# A nanobody against UPF0102 protein A2672_00030

A phenylalanine projects from a helix of the target, UPF0102 protein A2672_00030 from the Patescibacteria group, offering a nanobody an aromatic surface among polar neighbours. All structures here, and every rise or fall in binding, are computed predictions that no measurement has confirmed.

Target: MRVHNMIGERGEEIARQFLENKGYTIIECNYRTKRAEIDIIAKHKNKLVFVEVRTKHREQYGTPEETIDYKKRMRLKKNAAAYVHRKKYYGPFRIDAVCLVLDENAGLQRINHYENIVEN

Starting nanobody: EVQLVESGGRLVRTGGSLRLSCAASGFTGSILIMGWFRQAPGKEREVVAAIFPRNGKTFHADSVKGRFTISRDNAKNTVYLQMNSLKPEDTAVYYCAALIIEDGSNTAQLYWGQGTQVTVSS

Folding the sequences together gives this model.
């Protein structure tokens, strides 16, 4: 098994553990419907939090943060809207990102959490 | 200052067993994931096994599945690697690694031990 493949496949679990250590309650992972795909759905301080997980193999040719462009943010907004509509949730929510950088030899180099990356 | 201290590497015969240990100290905050990597001469460092201390979930490389078992003692911030049915291709320097988030941080950093040599003879 190659190191980067194993850790890339586990990036969402690492992100989940990271959020749990920060006091988030994980509601669901890998939520998929015909209308939405959401990596992590969590709750923190009475707020529903949708979390996009982005992983890069190395940072020297681009960061995971750079993959969260306008198009991606609009898709995340639509996915969150679909979820809250389907669940008839009327409370506050936000959309966050968790970005992981791996290297080819050792696995994870850094992890960063960015709150509220999409305006409501 | 963060320290990871490995122990237990030695010379063993094919078919033998070893137990490695690694203790982490010198930090505030939490270990997110801790585990073992190995590097044989002329080869890339590869993951062997890892454990998430919070919930006990484990991962093992396919090459060691069924032979090696990772475990933890959270009270001591220590992980163990039980290595059974050892083969010559398991010969490598074994490194402990831990991904640690410090209190109040939005980032986590990876720390490495110095390594312990495991040699499996015919």
């Amino acid at each position: 098994m190659r190191v980067h493949n194993m850790i890339g496949e586990r990036g969402e679990e690492i992100a989940r553990q990271f959020l749990e250590n920060k006091g988030y309650t994980i509601i669901e992972c890998n939520y998929r419907t015909k209308r939405a795909e959401i990596d992590i759905i969590a709750k923190h301080k009475n707020k529903l939090v949708f979390v996009e997980v982005r992983t890069k193999h190395r940072e020297q040719y681009g960061t995971p943060e750079e993959t969260i462009d306008y198009k991606k943010r609009m898709r995340l907004k639509k996915n969150a809207a679909a979820y809250v509509h389907r669940k008839k949730y009327y409370g506050p929510f936000r959309i966050d990102a968790v970005c992981l950088v791996l290297d080819e030899n050792a696995g994870l180099q850094r992890i960063n959490h960015y709150e509220n990356i999409v305006e409501n | 200052e963060v320290q990871l201290v490995e122990s237990g590497g030695r010379l063993v015969r094919t078919g033998g067993s070893l137990r490695l240990s690694c203790a982490a100290s010198g930090f505030t905050g939490s270990i997110l994931i801790m585990g073992w990597f190995r590097q044989a001469p002329g080869k890339e460092r590869e993951v062997v096994a890892a454990i998430f201390p919070r919930n006990g979930k484990t991962f093992h490389a396919d090459s060691v599945k069924g032979r090696f078992t990772i475990s933890r003692d959270n009270a001591k911030n220590t992980v163990y690697l039980q290595m059974n049915s050892l083969k010559p291709e398991d010969t490598a320097v074994y490194y402990c690694a831990a991904l640690i988030i410090e209190d109040g941080s939005n980032t986590a950093q990876l720390y490495w031990g110095q390594g312990t040599q495991v040699t499996v003879s015919s």

Numbering runs sequentially along each chain, not by an antibody scheme. Replacements are always in the nanobody, and the partners they touch are in the target. Each variant is made from, and compared with, the best design so far, called the incumbent.

## CDR1, CDR2 and the helix

Q: Phe52 in CDR2 rests against target Glu13, Ile14 and Gln17. What does Phe52His do?

A: Predicted affinity is higher, and this variant becomes the incumbent. The pose shifts: His52 meets target Ile7 and hydrogen-bonds to Glu9 and Gln17, while nanobody Lys57 switches its salt bridge from Glu13 to Glu9. A ring that can hydrogen-bond plausibly suits these polar surroundings.

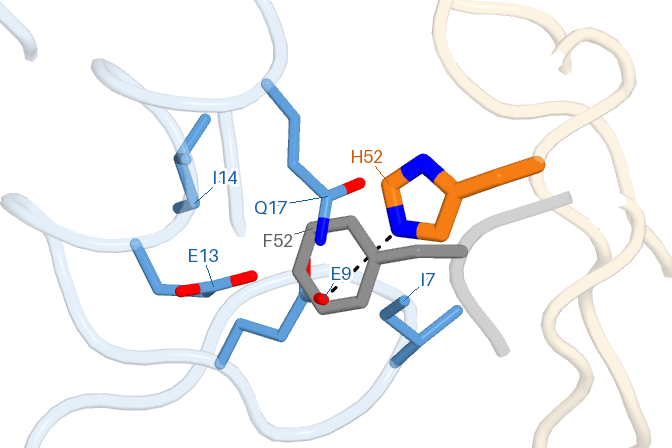
Phe52His, with the old side chain gray, the new one orange, and target Ile7, Glu9, Glu13, Ile14 and Gln17 blue. In every panel, a dashed line is a polar contact in that particular model; the text follows the consensus of the predictions, so the two can differ.

Q: In CDR1, Ile31 grazes target Asn21, and Ile33 lies against Met6 and Ile7. How do Ile31Tyr and Ile33Thr fare?

A: The variant ranks far lower. No reliable pose emerges, so lost hydrophobic contact at 33 and crowding at 31 are only possibilities.

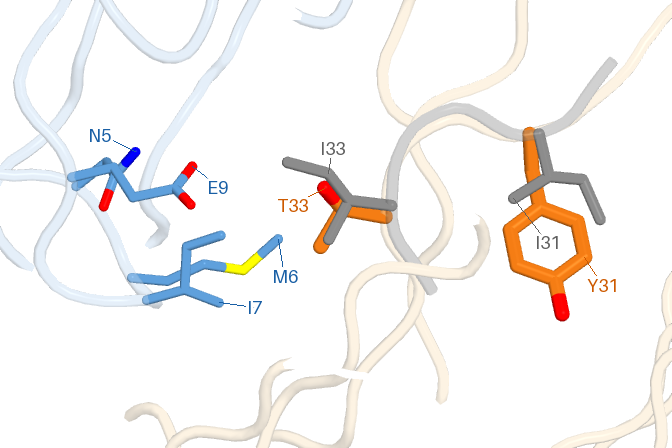
Ile31Tyr and Ile33Thr, with target Asn5, Met6, Ile7 and Glu9.

Q: His52 hydrogen-bonds to target Glu9 and Gln17 and, like Phe59, touches Ile7. What follows from His52Ile with Phe59Leu?

A: Predicted affinity is much lower, and the nanobody's placement is uncertain. Both flat rings disappear, along with histidine's hydrogen bonding, and either replacement could be responsible.

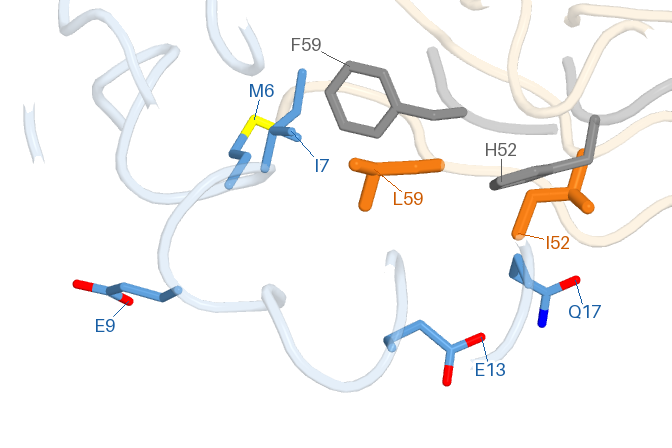
His52Ile and Phe59Leu, with target Ile7, Glu9 and Gln17.

Q: Leu32 sits against target Gln17 and Phe18, and Phe59 against Ile7. Where do Leu32Asn and Phe59Trp rank?

A: Far lower than the incumbent, with no dependable pose. A polar amide may be a poor partner for Phe18, although tryptophan's bulk could also matter.

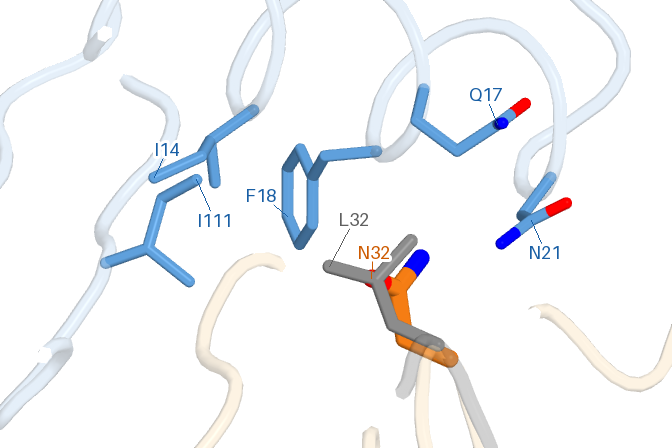
Leu32Asn, with target Ile14, Gln17 and Phe18.

## CDR2, CDR3 and the strand edge

Q: Arg54 leans on target Glu20. In CDR3, nanobody Gln109 has no steady partner, and Leu110 brushes target Met6, Ala106, Leu108 and Gln109. What do Arg54Gln, Gln109Leu and Leu110Ser do together?

A: The variant ranks higher, and all three carry forward. Gln54 hydrogen-bonds to target Asn21, while Leu109 makes only glancing contact. Ser110 hydrogen-bonds to the backbone of target Leu108 and Gln109, and its own backbone pairs with the latter. Fastening this strand is a likely benefit, though no replacement is isolated.

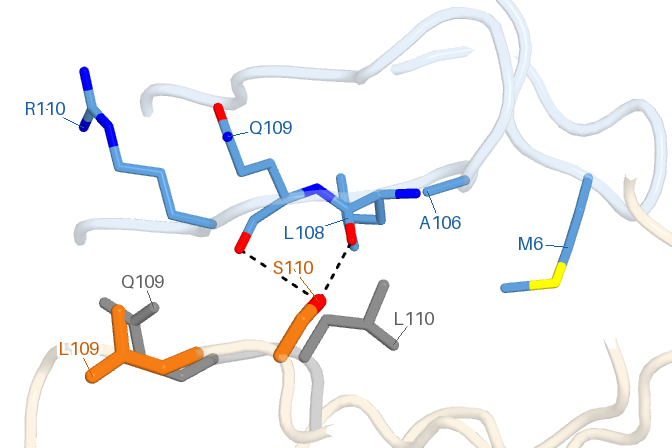
Gln109Leu and Leu110Ser, with target Leu108, Gln109 and Arg110.

Q: Phe59 contacts target Met6 and Ile7. Ala108 nestles against target Phe18 and Ile111, pairing backbones with the latter. What about Phe59Tyr with Ala108Asp?

A: Predicted affinity is far lower, and no trustworthy pose is found. Burying a carboxylate among hydrophobic side chains is probably costly, but tyrosine's hydroxyl may contribute.

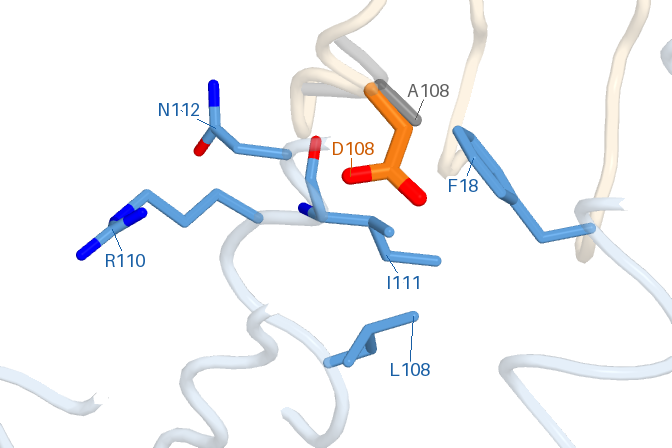
Ala108Asp laid onto the earlier pose, with target Phe18 and Ile111.

Q: Ser30 skims target Asn21, Lys57 forms a salt bridge with Glu9, and Ala108 adjoins Phe18 and Ile111. How do Ser30Lys, Lys57Trp and Ala108Gln compare?

A: They rank much lower, leaving the pose unresolved. Losing the salt bridge may hurt, as may putting a long polar side chain in alanine's place.

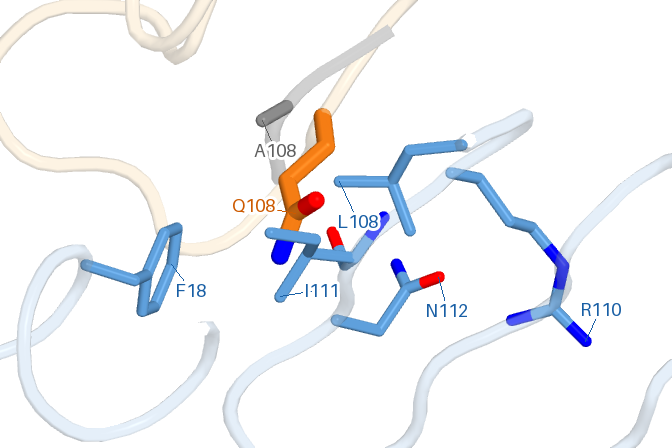
Ala108Gln laid onto the earlier pose, with target Phe18 and Ile111.

Q: Phe59 touches target Met6 and Ile7, while Ser110 bonds to the backbone of Leu108 and Gln109. What is the effect of Phe59Trp with Ser110Leu?

A: The result is far lower predicted affinity. Trp59 keeps Ile7 but loses Met6. Leu110 retains backbone pairing with target Gln109 but has no hydroxyl for side-chain hydrogen bonds. Either loss could explain the drop.

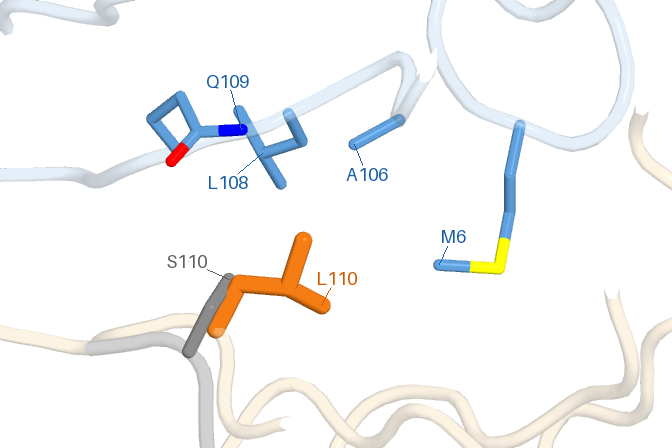
Ser110Leu, with target Leu108 and Gln109.

Q: His52 touches target Ile7 and bonds to Glu9 and Gln17, and Leu99 in CDR3 rests on Leu108. What happens with His52Phe and Leu99His?

A: Predicted affinity is far higher, making this the incumbent. The pose shifts, returning Phe52 to target Glu13, Ile14 and Gln17. His99 stays against Leu108 and adds a hydrogen bond to its backbone. Since phenylalanine ranks below histidine at 52 in the starting background, the gain may come from His99 or from how the changed loops fit together.

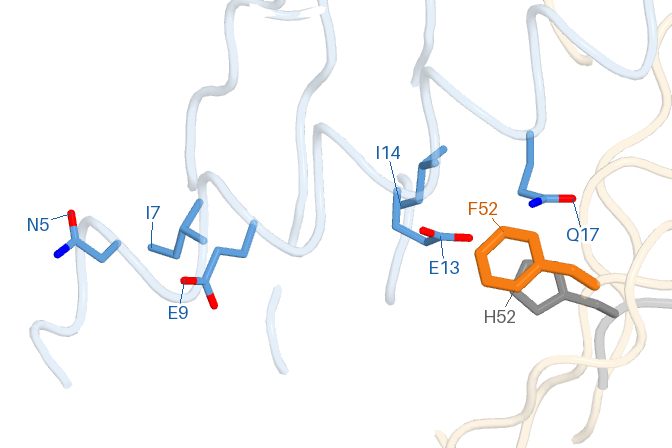
His52Phe, with target Ile7, Glu9, Glu13, Ile14 and Gln17.

## The helix's charged face

Q: Gln54 contacts target Glu20 and hydrogen-bonds to Asn21, while Asn55 only just reaches Glu13 and Gln17. How do Gln54Arg and Asn55Asp fare?

A: The variant ranks higher, and both replacements are kept. Arg54 lies along Glu20 and Asn21 without the hydrogen bond. Asp55 gains a salt bridge to target Arg16 and a hydrogen bond to Gln17, which plausibly outweigh repulsion from nearby Glu13.

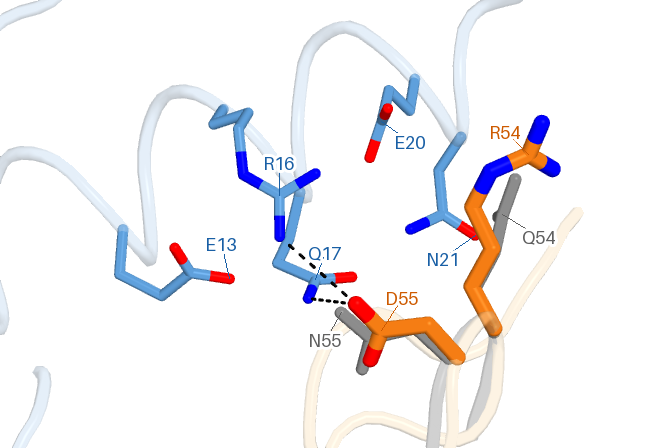
Gln54Arg and Asn55Asp, with target Glu13, Arg16, Gln17, Glu20 and Asn21.

## Across helix and strand

Q: Phe52 covers target Glu13, Ile14 and Gln17, and His99 bonds to the backbone of Leu108. Where do Phe52Tyr and His99Phe rank?

A: Lower than the incumbent. Tyr52 keeps the same partners, while Phe99 touches Leu108 but cannot supply the hydrogen bond. That loss is a likely cause, although contacts also change elsewhere.

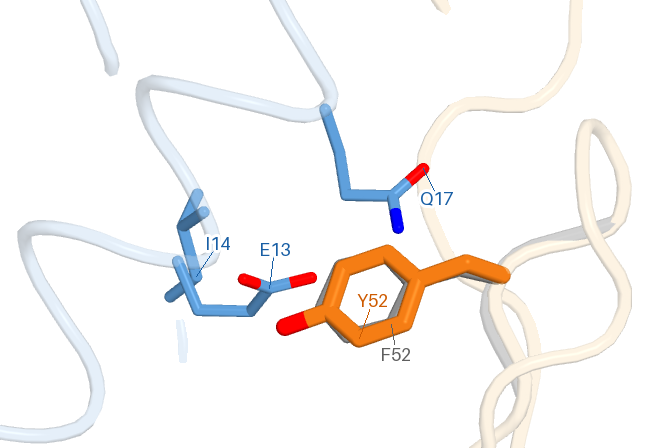
Phe52Tyr, with target Glu13, Ile14 and Gln17.

Q: Along the target helix, Leu32 meets Gln17 and Phe18; Phe52 meets Glu13, Ile14 and Gln17; and Arg54 meets Glu20 and Asn21. What comes of Leu32Tyr, Phe52Tyr and Arg54Asn?

A: Predicted affinity is much lower, and the complex cannot be modelled with confidence. The tyrosines may crowd the helix, and asparagine may fall short of Glu20.

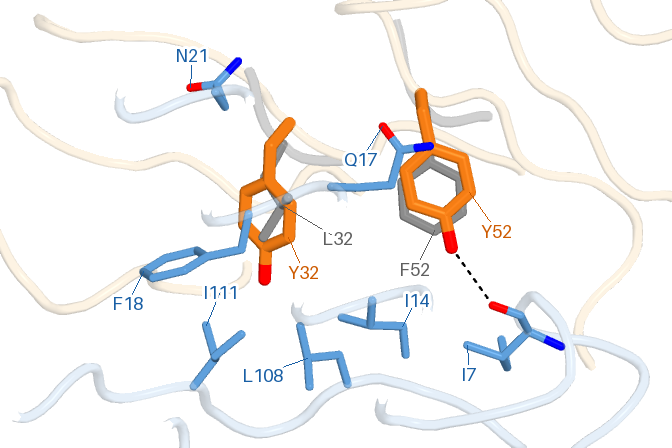
Leu32Tyr and Phe52Tyr, with target Ile14, Gln17 and Phe18.

Q: Leu32 adjoins target Gln17 and Phe18, and His99 both touches and bonds to Leu108. What do Leu32Phe and His99Arg change?

A: The variant ranks lower. Arg99 preserves both interactions, and Phe32 additionally reaches target Ile14 and Ile111, so these contacts do not explain the decline. Strain elsewhere might: nanobody Phe52 loses Glu13, and Asp55 approaches the like-charged target Glu20.

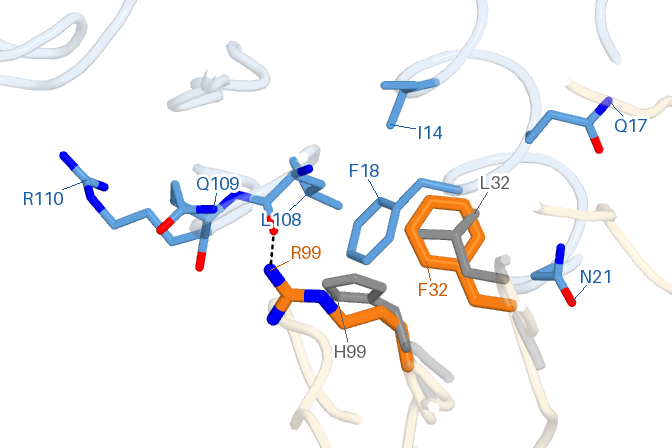
Leu32Phe and His99Arg, with target Ile14, Phe18 and Leu108.

Q: Ile101 lies against target Phe18 and Asn21, and Ala108 now only grazes Phe18 and Ile111. What about Ile101Met with Ala108Val?

A: Predicted affinity is lower. Met101 extends to target Lys22, and Val108 sits more firmly on Phe18 and Ile111. However, nanobody Ser30, Val47 and His99 lose their hydrogen bonds to the target, suggesting that a fuller fit here disturbs the wider interface.

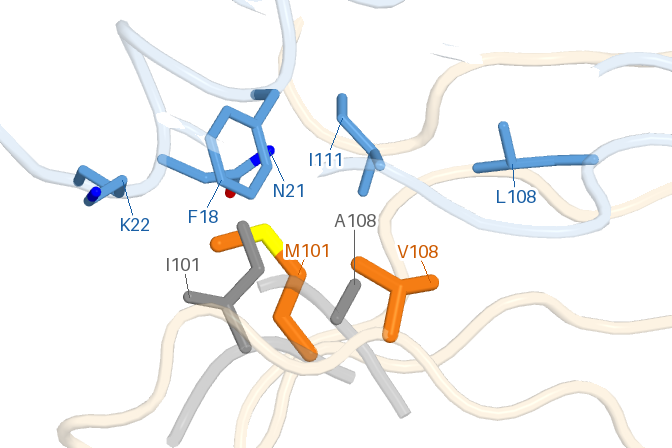
Ile101Met and Ala108Val, with target Phe18, Lys22 and Ile111.

Q: Ile33 spans target Ile14 and Leu108, while Asn106 hydrogen-bonds to Lys22 and His113. How do Ile33Phe and Asn106Thr compare?

A: This pair ranks far lower and yields no convincing pose. Both original residues link helix to strand, and a bulky ring or a shorter polar side chain may break those links.

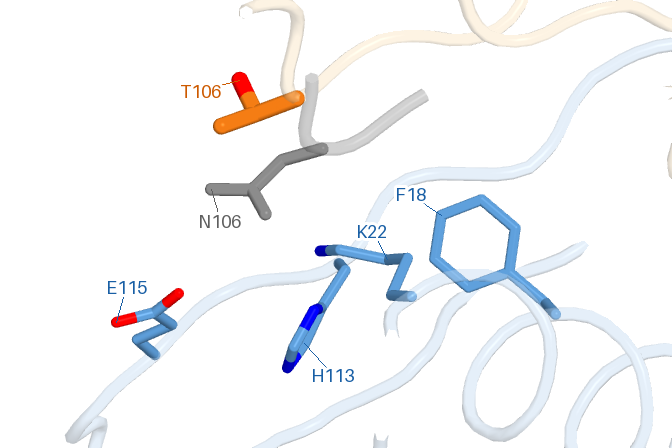
Asn106Thr laid onto the earlier pose, with target Lys22 and His113.

Q: Phe52 rests on target Glu13, Ile14 and Gln17, and His99 engages Leu108. What follows from Phe52Ser with His99Tyr?

A: Predicted affinity ends up far lower. Tyr99 keeps both the contact and the backbone hydrogen bond with Leu108, whereas Ser52 scarcely reaches Gln17. Losing the ring at 52 is the likelier cause.

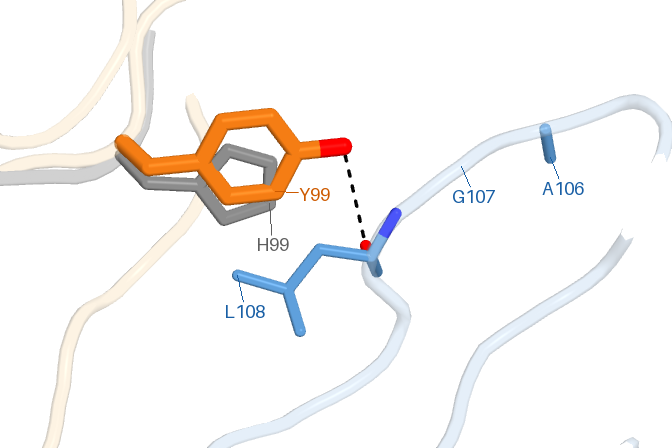
His99Tyr, with target Ala106, Gly107 and Leu108.

Q: Leu32 contacts target Gln17 and Phe18, and Arg54 contacts Glu20 and Asn21. Where do Leu32Gln and Arg54Asn rank?

A: Much lower, with no settled pose. As with asparagine at 32, an amide may suit Phe18 poorly, though shortening residue 54 could also contribute.

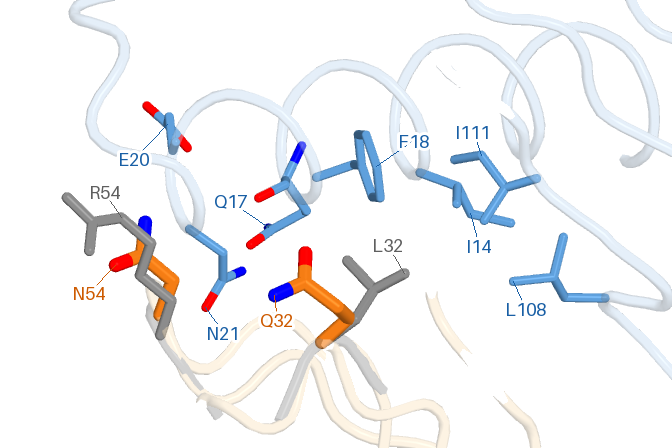
Leu32Gln and Arg54Asn laid onto the earlier pose, with target Gln17, Phe18, Glu20 and Asn21.

## What this target wants

The best design is the incumbent formed by Gln54Arg and Asn55Asp. It differs from the start by Asn55Asp, Leu99His, Gln109Leu and Leu110Ser, with far higher predicted affinity and a confidently modelled interface.

Final nanobody: EVQLVESGGRLVRTGGSLRLSCAASGFTGSILIMGWFRQAPGKEREVVAAIFPRDGKTFHADSVKGRFTISRDNAKNTVYLQMNSLKPEDTAVYYCAAHIIEDGSNTALSYWGQGTQVTVSS

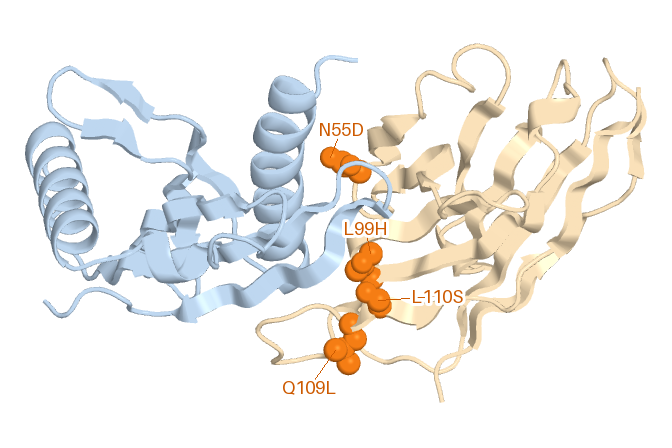
The final complex, with the target pale blue, the nanobody pale orange, and side chains that differ from the start as orange spheres.

Along the helix, the predictions favor medium-sized hydrophobic side chains: Leu32 and Ile101 against target Phe18, and Ile33 between Ile14 and Leu108. In this pose they favor phenylalanine at 52, flanked by Arg54 along target Glu20, Asp55 paired with Arg16, and Lys57 paired with Glu13.

Along the strand, they favor hydrogen-bond donors: His99 and Ser110 directed at the target backbone around Leu108, and Asn106 linking His113 to the helix's Lys22.

They disfavor amides or aromatics at 32, a small or aliphatic residue at 52, and anything larger than alanine at nanobody position 108. Because most replacements come in groups, these preferences are inferences, and added contact alone does not ensure higher predicted affinity.